# Shaping a minibinder against ribosomal protein S12

A methionine lies at the heart of this binding site, with a tyrosine and a leucine close by and charged side chains around the rim. The target is metazoan 40S ribosomal protein S12, and the binder is a helical protein of 63 residues. All structures here are models, so read every effect on binding as a prediction rather than a measurement.

Target sequence: MAEEGIAAGGVMDVNTALQEVLKTALIHDGLARGIREAAKALDKRQAHLCVLASNCDEPMYVKLVEALCAEHQINVDDNKKLGEWVGLCKIDREGKPRKVVGCSCVVVKDYGKESQAKDVIEEYFKCKK

Starting binder: SEPRMMIRAMRLILRLREALENPGSSDEERRRILRRIFRVLRASENPEFVRFFSRMLMEVINQ

Computed backbone of the complex, before any changes:
Amino acid sequence: MAEEGIAAGGVMDVNTALQEVLKTALIHDGLARGIREAAKALDKRQAHLCVLASNCDEPMYVKLVEALCAEHQINVDDNKKLGEWVGLCKIDREGKPRKVVGCSCVVVKDYGKESQAKDVIEEYFKCKK
Amino acid sequence: SEPRMMIRAMRLILRLREALENPGSSDEERRRILRRIFRVLRASENPEFVRFFSRMLMEVINQ
């Protein structure tokens, strides 16, 4: 197996890469935010990446997302951070988020453009198999 | 299996939402979809499944 991870993951960790991927996808209108939009995208096979907040206290929500998402799922630990990353917040003059609304599930339908962050995410899934 | 039942329930609820949003959809079609949703709910032996998907169903009906 010649695809062993090289420094790409070591230079940019998966959490940082995820934030950049979500930001880029948001700018290009490539996100489905929330379970109903995410489920629609997953059912139509439009999803490239599924993100689930692990602090969700509804086991059936988690099981549904896992059942809908056959592959390419990343968990994050906080639905407020996920909401912040996908633009469910106001940004102040200094660039800091305010009034964050939590979001437990997000699907990327379109990454928007190529990036180091996208490459890190794709490498993560190759190694996870 | 429960994963297949969850996917089926979710798909039916999404179809109901589409039908409710389509003015050309008949009341018979909407009732047929709703009956299939309740059939899935009655088939489940998991109270959490029933509670979760019933809540999702009510959210769709009320929007």

That methionine is the target's Met60. The binder approaches it and the surrounding surface with its first and third helices. Each mutant carries several swaps and is compared with the template, meaning the best design so far.

## p.Pro3Ser + p.Phe49Trp

The predicted outcome for this mutant is a large loss of affinity. In the template, binder Pro3 grazes target Ala67, and binder Phe49 rests on target Met60. The mutant has no reliable bound pose, so its contacts cannot be read. Tryptophan may be too bulky beside the methionine, but serine also changes the start of helix 1.

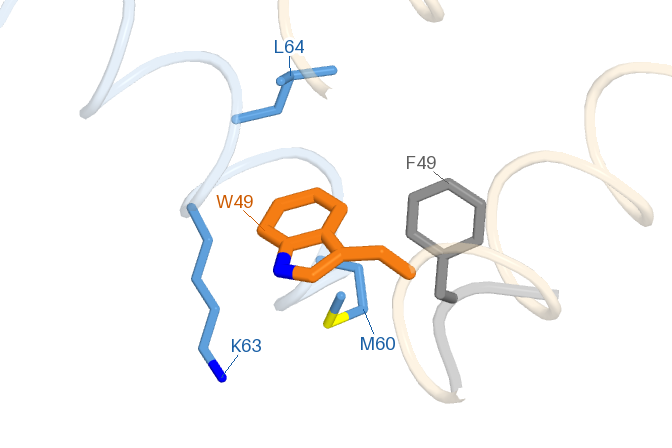
The p.Phe49Trp swap near target Met60, Lys63 and Leu64, with the old side chain gray, the new one orange and the target's residues blue. Dashes in these pictures mark polar contacts in a single prediction; only those that persist from model to model count as bonds in the text.

## p.Ile7Leu + p.Leu14Ile

This mutant will presumably bind far more weakly than the template. Binder Ile7 lies against target Ala67 and Leu68, and binder Leu14 against target Ala39 and Lys40. The swaps only move a branch point in each side chain, yet no convincing complex emerges. Shape may matter here as well as hydrophobicity.

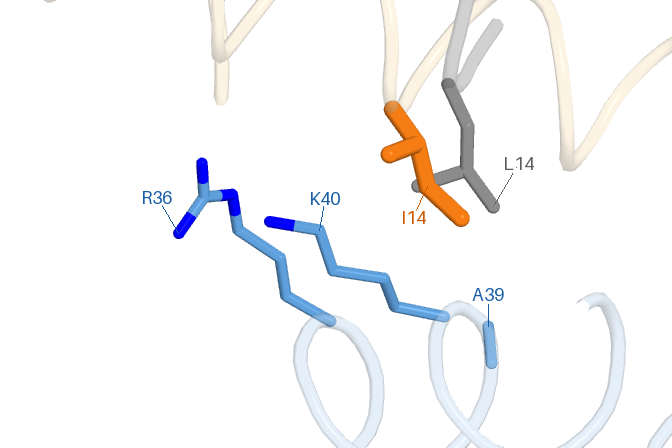
The p.Leu14Ile swap beside target Arg36, Ala39 and Lys40.

## p.Phe52Ile + p.Glu59Phe

The modelled interaction loses much of its strength, and the binder's placement becomes uncertain. In helix 3 of the template, Phe52 covers target Met60, Tyr61 and Leu64, while Glu59 forms a salt bridge with target Arg36. Phenylalanine cannot supply that charge pairing, though the reshaped side chain at 52 could also contribute.

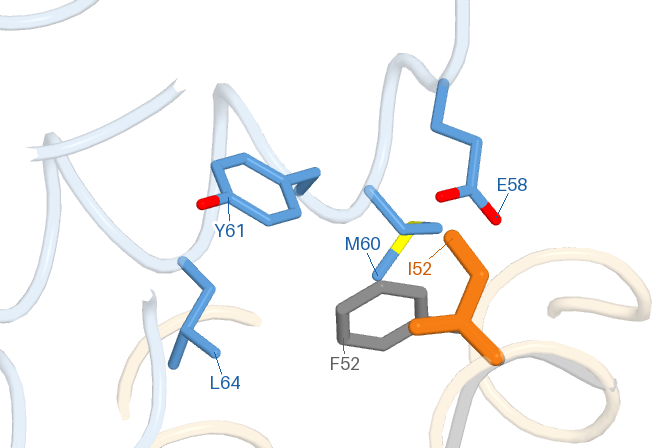
The p.Phe52Ile swap, overlaid on the template's pose, near target Met60, Tyr61 and Leu64.

## p.Arg11Gln + p.Phe53Leu

With these swaps in place, the target is expected to be engaged far worse, with no dependable pose. Binder Arg11 both leans on target Asp43 and pairs with its charge, and binder Phe53 contacts target Leu64. Glutamine is neutral and leucine is smaller than the ring, so the mutant plausibly gives up both electrostatic attraction and nonpolar cover.

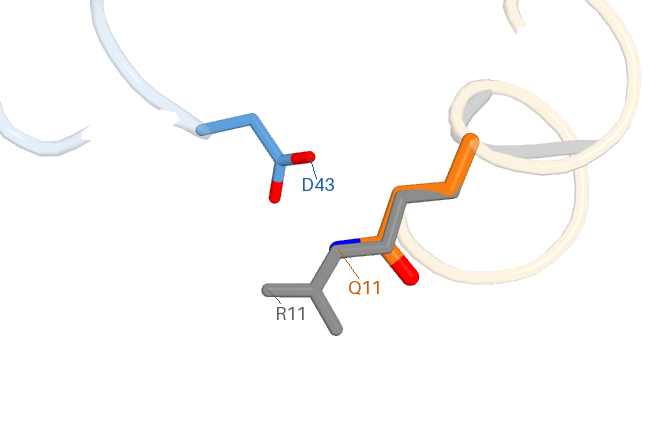
The p.Arg11Gln swap, overlaid on the template's pose, facing target Asp43.

## p.Glu2Trp + p.Glu48Tyr

Here the prediction is a steep fall in affinity. Binder Glu2 only brushes target Lys63, and binder Glu48 lies against target Met60. Aromatic rings might seem to offer more packing, but the model cannot place this mutant with confidence. The modest original contacts do not explain so large an effect.

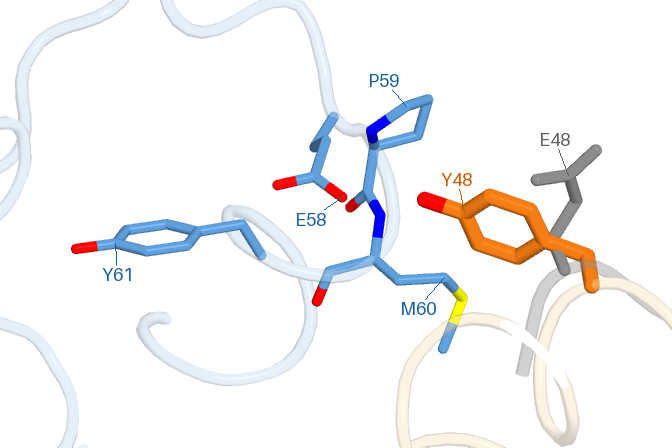
The p.Glu48Tyr swap, overlaid on the template's pose, beside target Pro59 and Met60.

## p.Ile7Glu + p.Leu14Arg + p.Glu59Asp

This mutant should bind much more weakly than the template, and it has no trustworthy pose. Binder position 7 would now present a charge to the nonpolar target Ala67 and Leu68, and position 14 a positive group to target Lys40. Aspartate at 59 keeps its charge but has less reach toward target Arg36. Any of these could hurt.

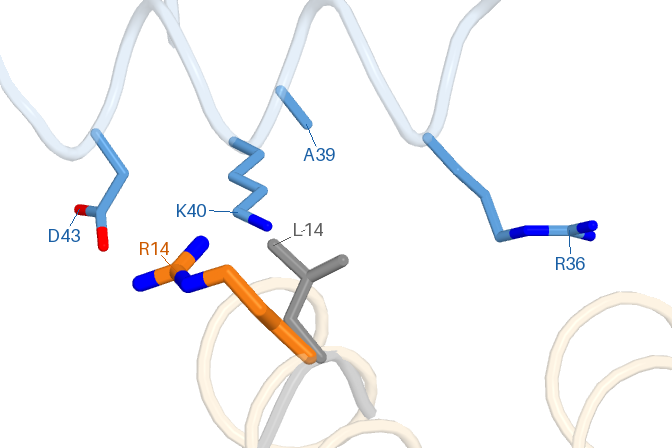
The p.Leu14Arg swap, overlaid on the template's pose, near target Arg36, Ala39 and Lys40.

## p.Met6Phe + p.Phe52Arg

The computed interaction weakens sharply, leaving the binding mode unresolved. Binder Met6 fits against target Met60, Lys63 and Leu64, and binder Phe52 shares much of that surface. A rigid ring replaces a flexible chain, and a charged group replaces a ring. Both are plausibly awkward on this mostly hydrophobic patch.

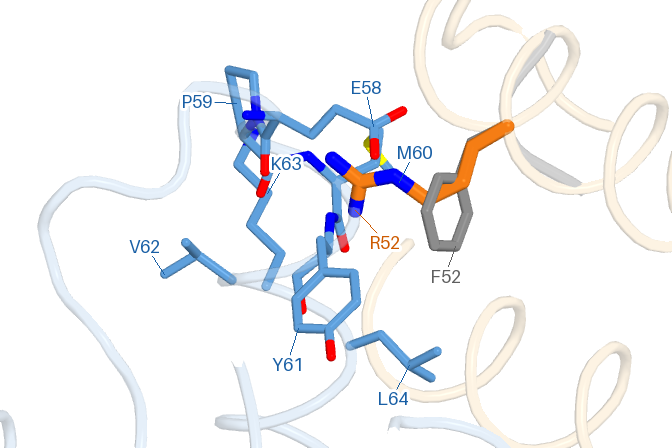
The p.Phe52Arg swap, overlaid on the template's pose, near target Met60, Tyr61 and Leu64.

## p.Leu14Ile + p.Arg17Phe

With this pair, the binder is predicted to hold the target far less well, and no clear pose is found. Binder Arg17 has mixed surroundings: it bridges to target Glu37 but sits near the like-charged target Arg36. Phenylalanine removes attraction and repulsion alike. Isoleucine at 14, where leucine meets target Ala39 and Lys40, again accompanies a loss, though never on its own.

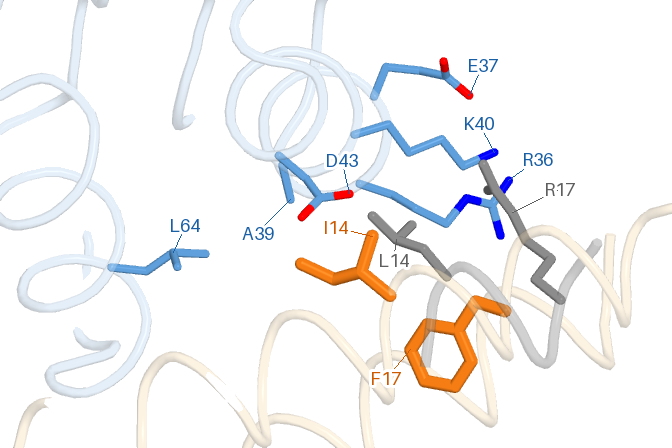
The p.Leu14Ile and p.Arg17Phe swaps near target Arg36, Glu37, Ala39 and Lys40.

## p.Met6Ser + p.Phe53His + p.Met56Leu

The expected result is a large drop in affinity, without a credible complex. Binder Met6 and Phe53 both press on target Leu64, while binder Met56 lightly touches it and target Ile35. Serine and histidine are smaller and more polar than the residues they replace, so they probably leave that leucine poorly covered.

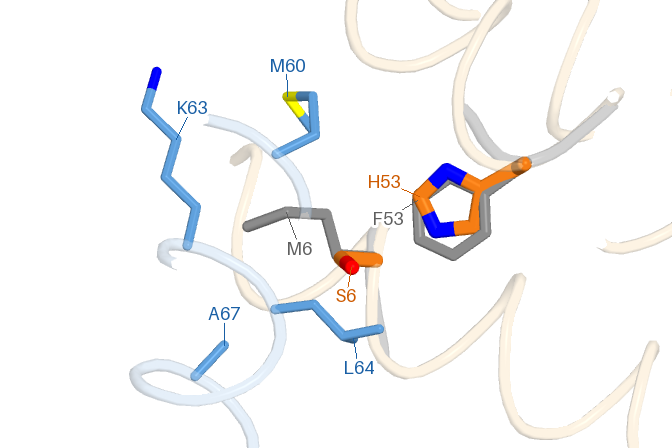
The p.Met6Ser and p.Phe53His swaps, overlaid on the template's pose, around target Met60, Lys63 and Leu64.

## p.Glu48Leu + p.Met56Ile

This mutant will presumably be a far weaker binder, and its position on the target is undefined. Leucine looks a reasonable replacement for binder Glu48 beside target Met60. Isoleucine brings a branch close to the backbone where binder Met56 skims target Ile35 and Leu64. The contacts give no clear reason for the loss.

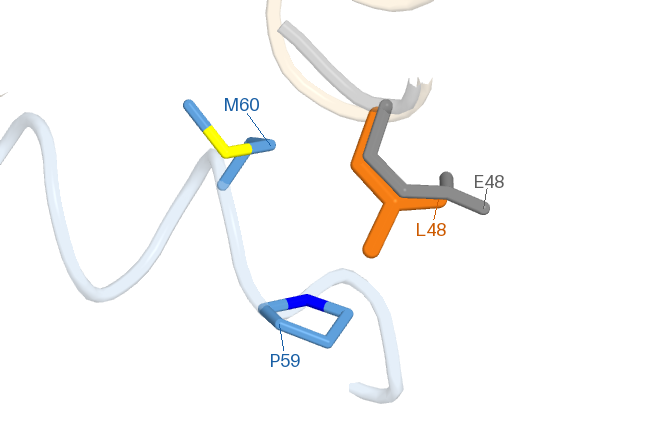
The p.Glu48Leu swap, overlaid on the template's pose, beside target Pro59 and Met60.

## p.Met6Leu + p.Ser54Thr

The modelled interaction gains a great deal of strength, and this mutant becomes the template. Binder Leu6 keeps methionine's contacts with target Lys63 and Leu64 but drops the one with target Met60, from which binder Glu48 also eases away. Neither serine nor threonine at 54 steadily touches the target.

The contacts therefore do not explain the gain. Leucine is less flexible than methionine and may cost less to fix in place, but an indirect effect of Thr54 is also possible.

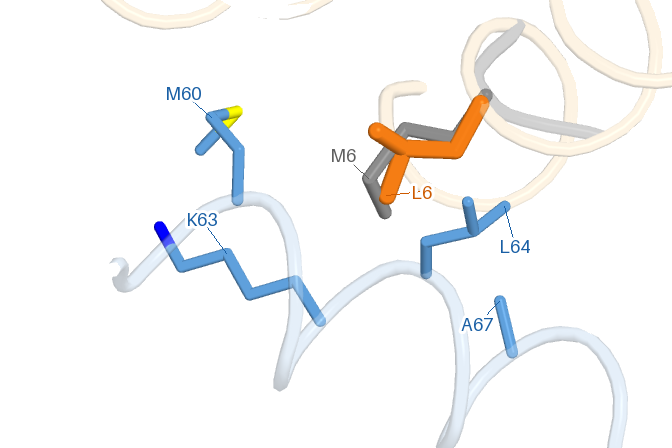
The p.Met6Leu swap beside target Met60, Lys63 and Leu64.

## p.Arg17Glu + p.Asp27Glu

With these swaps, the target is predicted to be engaged better, and both pass into the template. In the outgoing template, binder Arg17 pairs with target Glu37 while crowding the positive target Arg36 and Lys40. Glu17 gives up that pairing and forms salt bridges with both basic residues, turning repulsion into attraction.

Position 27, in helix 2, makes no steady target contact either way. The charge reversal is thus the likelier cause, although it is not tested alone.

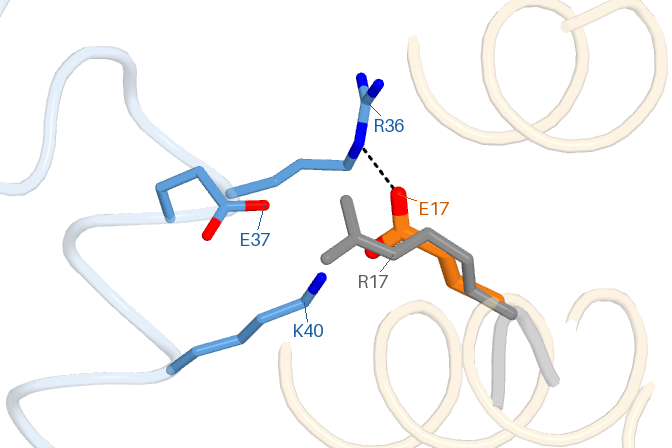
The p.Arg17Glu swap among target Arg36, Glu37 and Lys40.

## p.Ile7Leu + p.Glu48Asn + p.Phe49His

The predicted outcome is a loss of affinity, so the template stays. Binder Leu7 still meets target Ala67 and Leu68 but lacks the contact that Ile7 makes with target Glu71 in this template. Binder Asn48 and His49 both sit on target Met60, as does Leu6 once more.

Binder Phe52 gains contact with target Glu58, but binder Arg55 loses its salt bridge to it. That loss and the polar ring at 49 may outweigh the added packing.

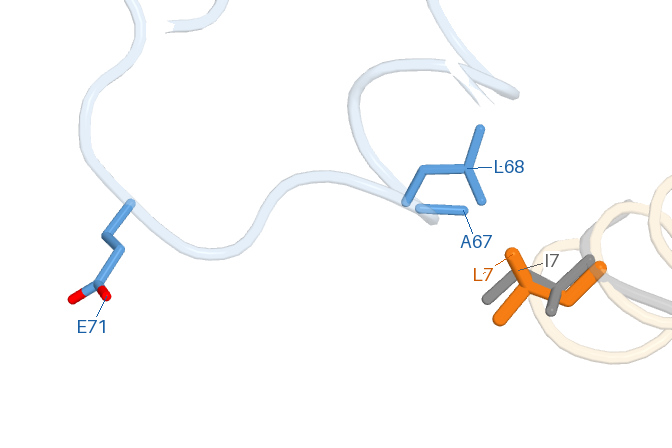
The p.Ile7Leu swap beside target Ala67, Leu68 and Glu71.

## p.Leu14Met + p.Glu48Met + p.Phe52Ala

This mutant should bind more strongly, and it becomes the template. Binder Ala52 gives up the ring's contact with target Leu64, keeps those with Met60 and Tyr61, and gains a backbone hydrogen bond with Tyr61. Binder Met48 packs against target Pro59, whereas glutamate only grazed Met60.

In helix 1, Met14 stays on target Arg36 and Lys40 but leaves Ala39. Binder Met10 shifts from target Arg36 to Asp43 and Leu68, and binder Leu6 regains target Met60. Removing the ring may let the binder settle closer, though the three swaps share the credit.

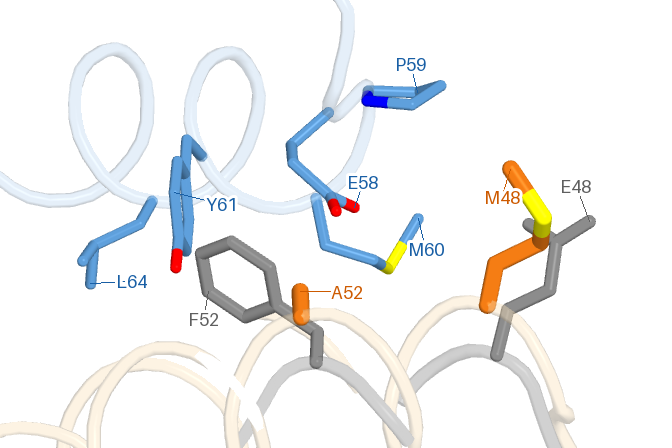
The p.Phe52Ala and p.Glu48Met swaps near target Pro59, Met60, Tyr61 and Leu64.

## p.Ala52Val + p.Glu59Gln

The computed interaction loses considerable strength. Binder Val52 touches target Glu58, Met60 and Tyr61, but the backbone hydrogen bond disappears. Binder Gln59 merely brushes target Arg36, where glutamate made a salt bridge.

Binder Met14 also slips off target Arg36, and binder Arg55 loses its bridge to target Asp57 and its packing on Glu58. Valine may prop the helix away while the lost charge loosens another anchor.

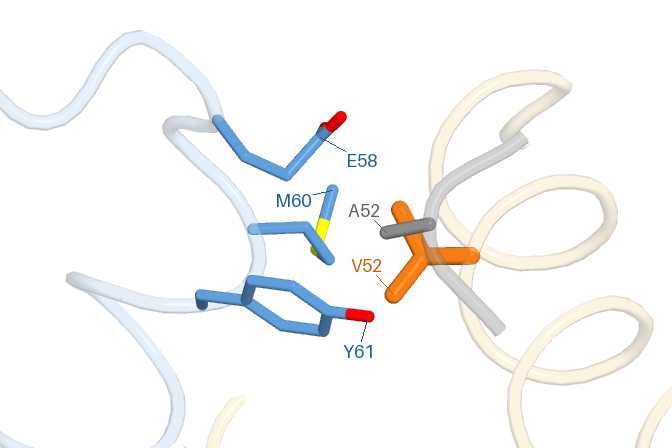
The p.Ala52Val swap beside target Glu58, Met60 and Tyr61.

## p.Leu6Ala + p.Arg51Met + p.Ala52Arg

With these changes, the target is expected to be held far worse, and no reliable pose remains. Alanine at binder position 6 probably cannot span target Met60, Lys63 and Leu64 as leucine does. Methionine cannot replace binder Arg51's salt bridge with target Glu58. Arginine at 52 puts a long, charged chain where alanine sits close to target Tyr61.

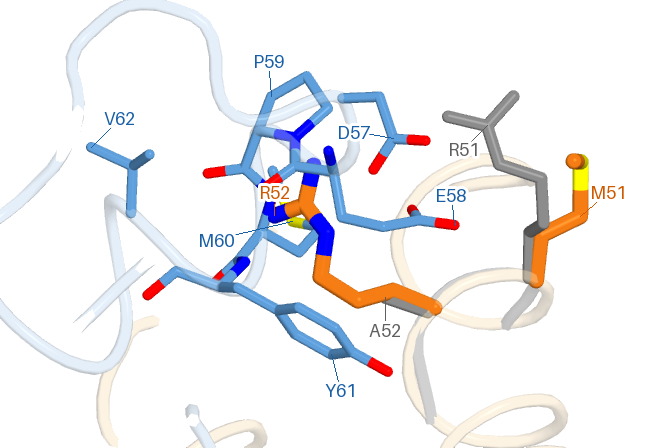
The p.Ala52Arg and p.Arg51Met swaps, overlaid on the template's pose, near target Glu58, Met60 and Tyr61.

## p.Phe53Pro + p.Glu59Asp

The prediction is a severe loss of affinity, with the binder's placement in doubt. Proline removes the binder ring that contacts target Leu64 and, lacking a backbone amide hydrogen, likely distorts helix 3. That could mask any effect of shortening binder Glu59, the partner of target Arg36.

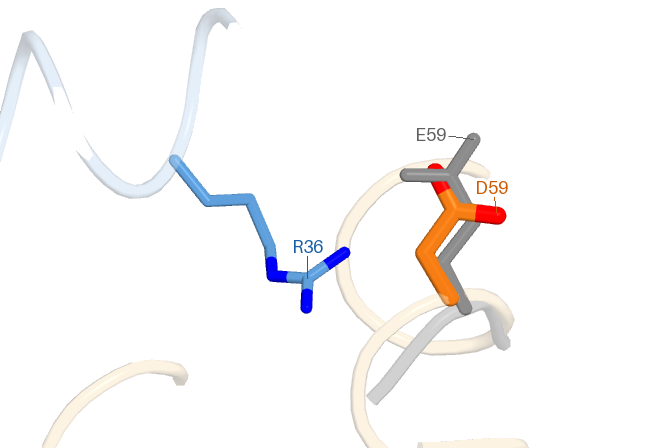
The p.Glu59Asp swap, overlaid on the template's pose, facing target Arg36.

## p.Glu17Gln + p.Ala52Asn + p.Arg55Glu

This mutant will presumably bind far more weakly, and it yields no convincing complex. Glutamine removes the charge that pairs binder position 17 with target Arg36 and Lys40. Glutamate at 55 would repel target Asp57 and Glu58, the loop residues that arginine bridges. Asparagine adds polar bulk at 52, beside target Met60 and Tyr61.

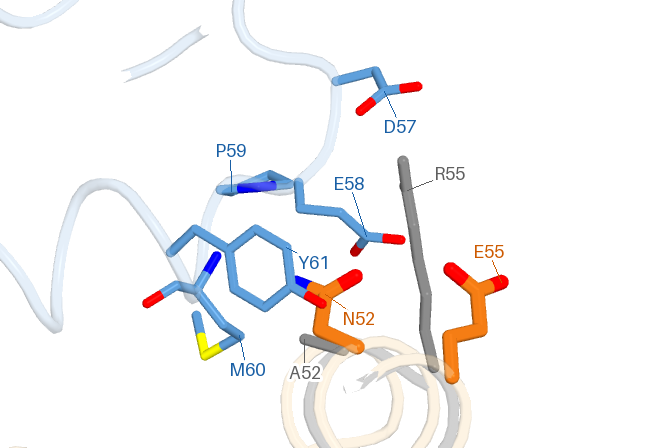
The p.Arg55Glu and p.Ala52Asn swaps, overlaid on the template's pose, near target Asp57, Glu58, Met60 and Tyr61.

## p.Met48Glu + p.Ala52Phe

The modelled interaction loses strength when these two starting residues return. Binder Phe52 regains target Leu64 but lacks the backbone hydrogen bond with Tyr61, and binder Glu48 only skims target Pro59 and Met60. Binder Leu6 leaves target Met60, while binder Arg51 and Arg55 lose their bridges to target Glu58 and Asp57, respectively.

Because Met14 is still present, this comparison supports Met48 and Ala52 as a pair, without separating them.

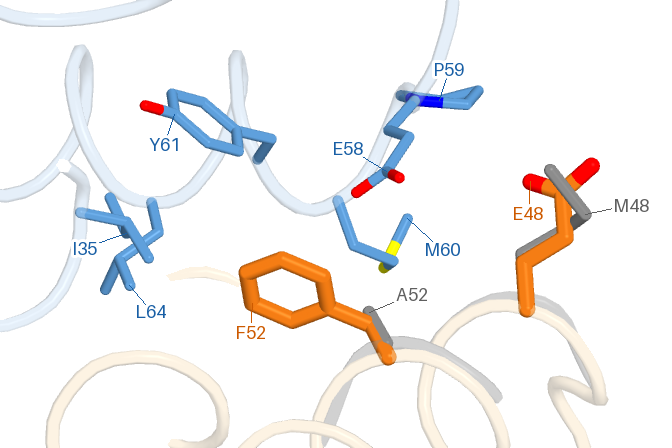
The p.Ala52Phe and p.Met48Glu swaps near target Pro59, Met60, Tyr61 and Leu64.

## The resulting binder

The best design carries p.Met6Leu + p.Leu14Met + p.Arg17Glu + p.Asp27Glu + p.Glu48Met + p.Phe52Ala + p.Ser54Thr. It is predicted to bind far better than the starting binder, and its interface is modelled with confidence.

Final binder: SEPRMLIRAMRLIMRLEEALENPGSSEEERRRILRRIFRVLRASENPMFVRAFTRMLMEVINQ

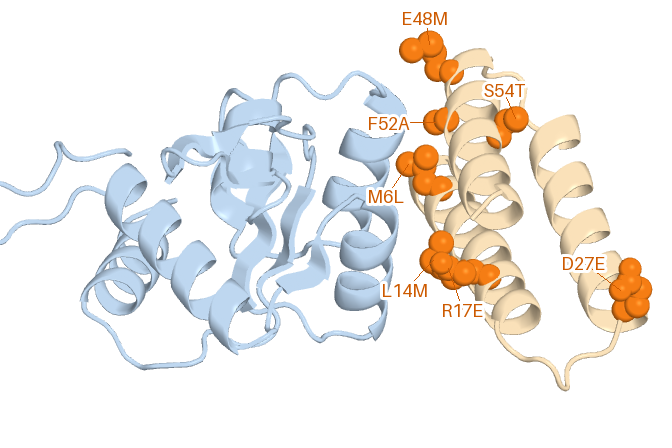
The whole final complex, with the target pale blue, the binder pale orange and the side chains that differ from the start as orange spheres.

## What this target wants from a binder

The predictions favor a hydrophobic center of well-fitted side chains. Binder Leu6, Ile7, Met10 and Phe53 cover the target surface around Leu64 and Leu68, while Met48 and Phe49 meet target Pro59 and Met60. Binder Met14 lies along target Arg36 and Lys40. Position 52 does best in these models as a small alanine, alongside Met48. Both Ala52 and Met56 make backbone hydrogen bonds with target Tyr61.

Around the rim, the models favor matched charges. Binder Glu17 pairs with target Arg36 and Lys40, and binder Glu59 with Arg36. Binder Arg11 meets target Asp43, while Arg51 and Arg55 face the acidic loop of target Asp57 and Glu58.

The predictions argue against neutralizing or reversing these charges, putting polar residues in the hydrophobic center, enlarging Ala52, or placing proline within helix 3. Since every mutant combines swaps, these preferences are firmer as a pattern than at any single position.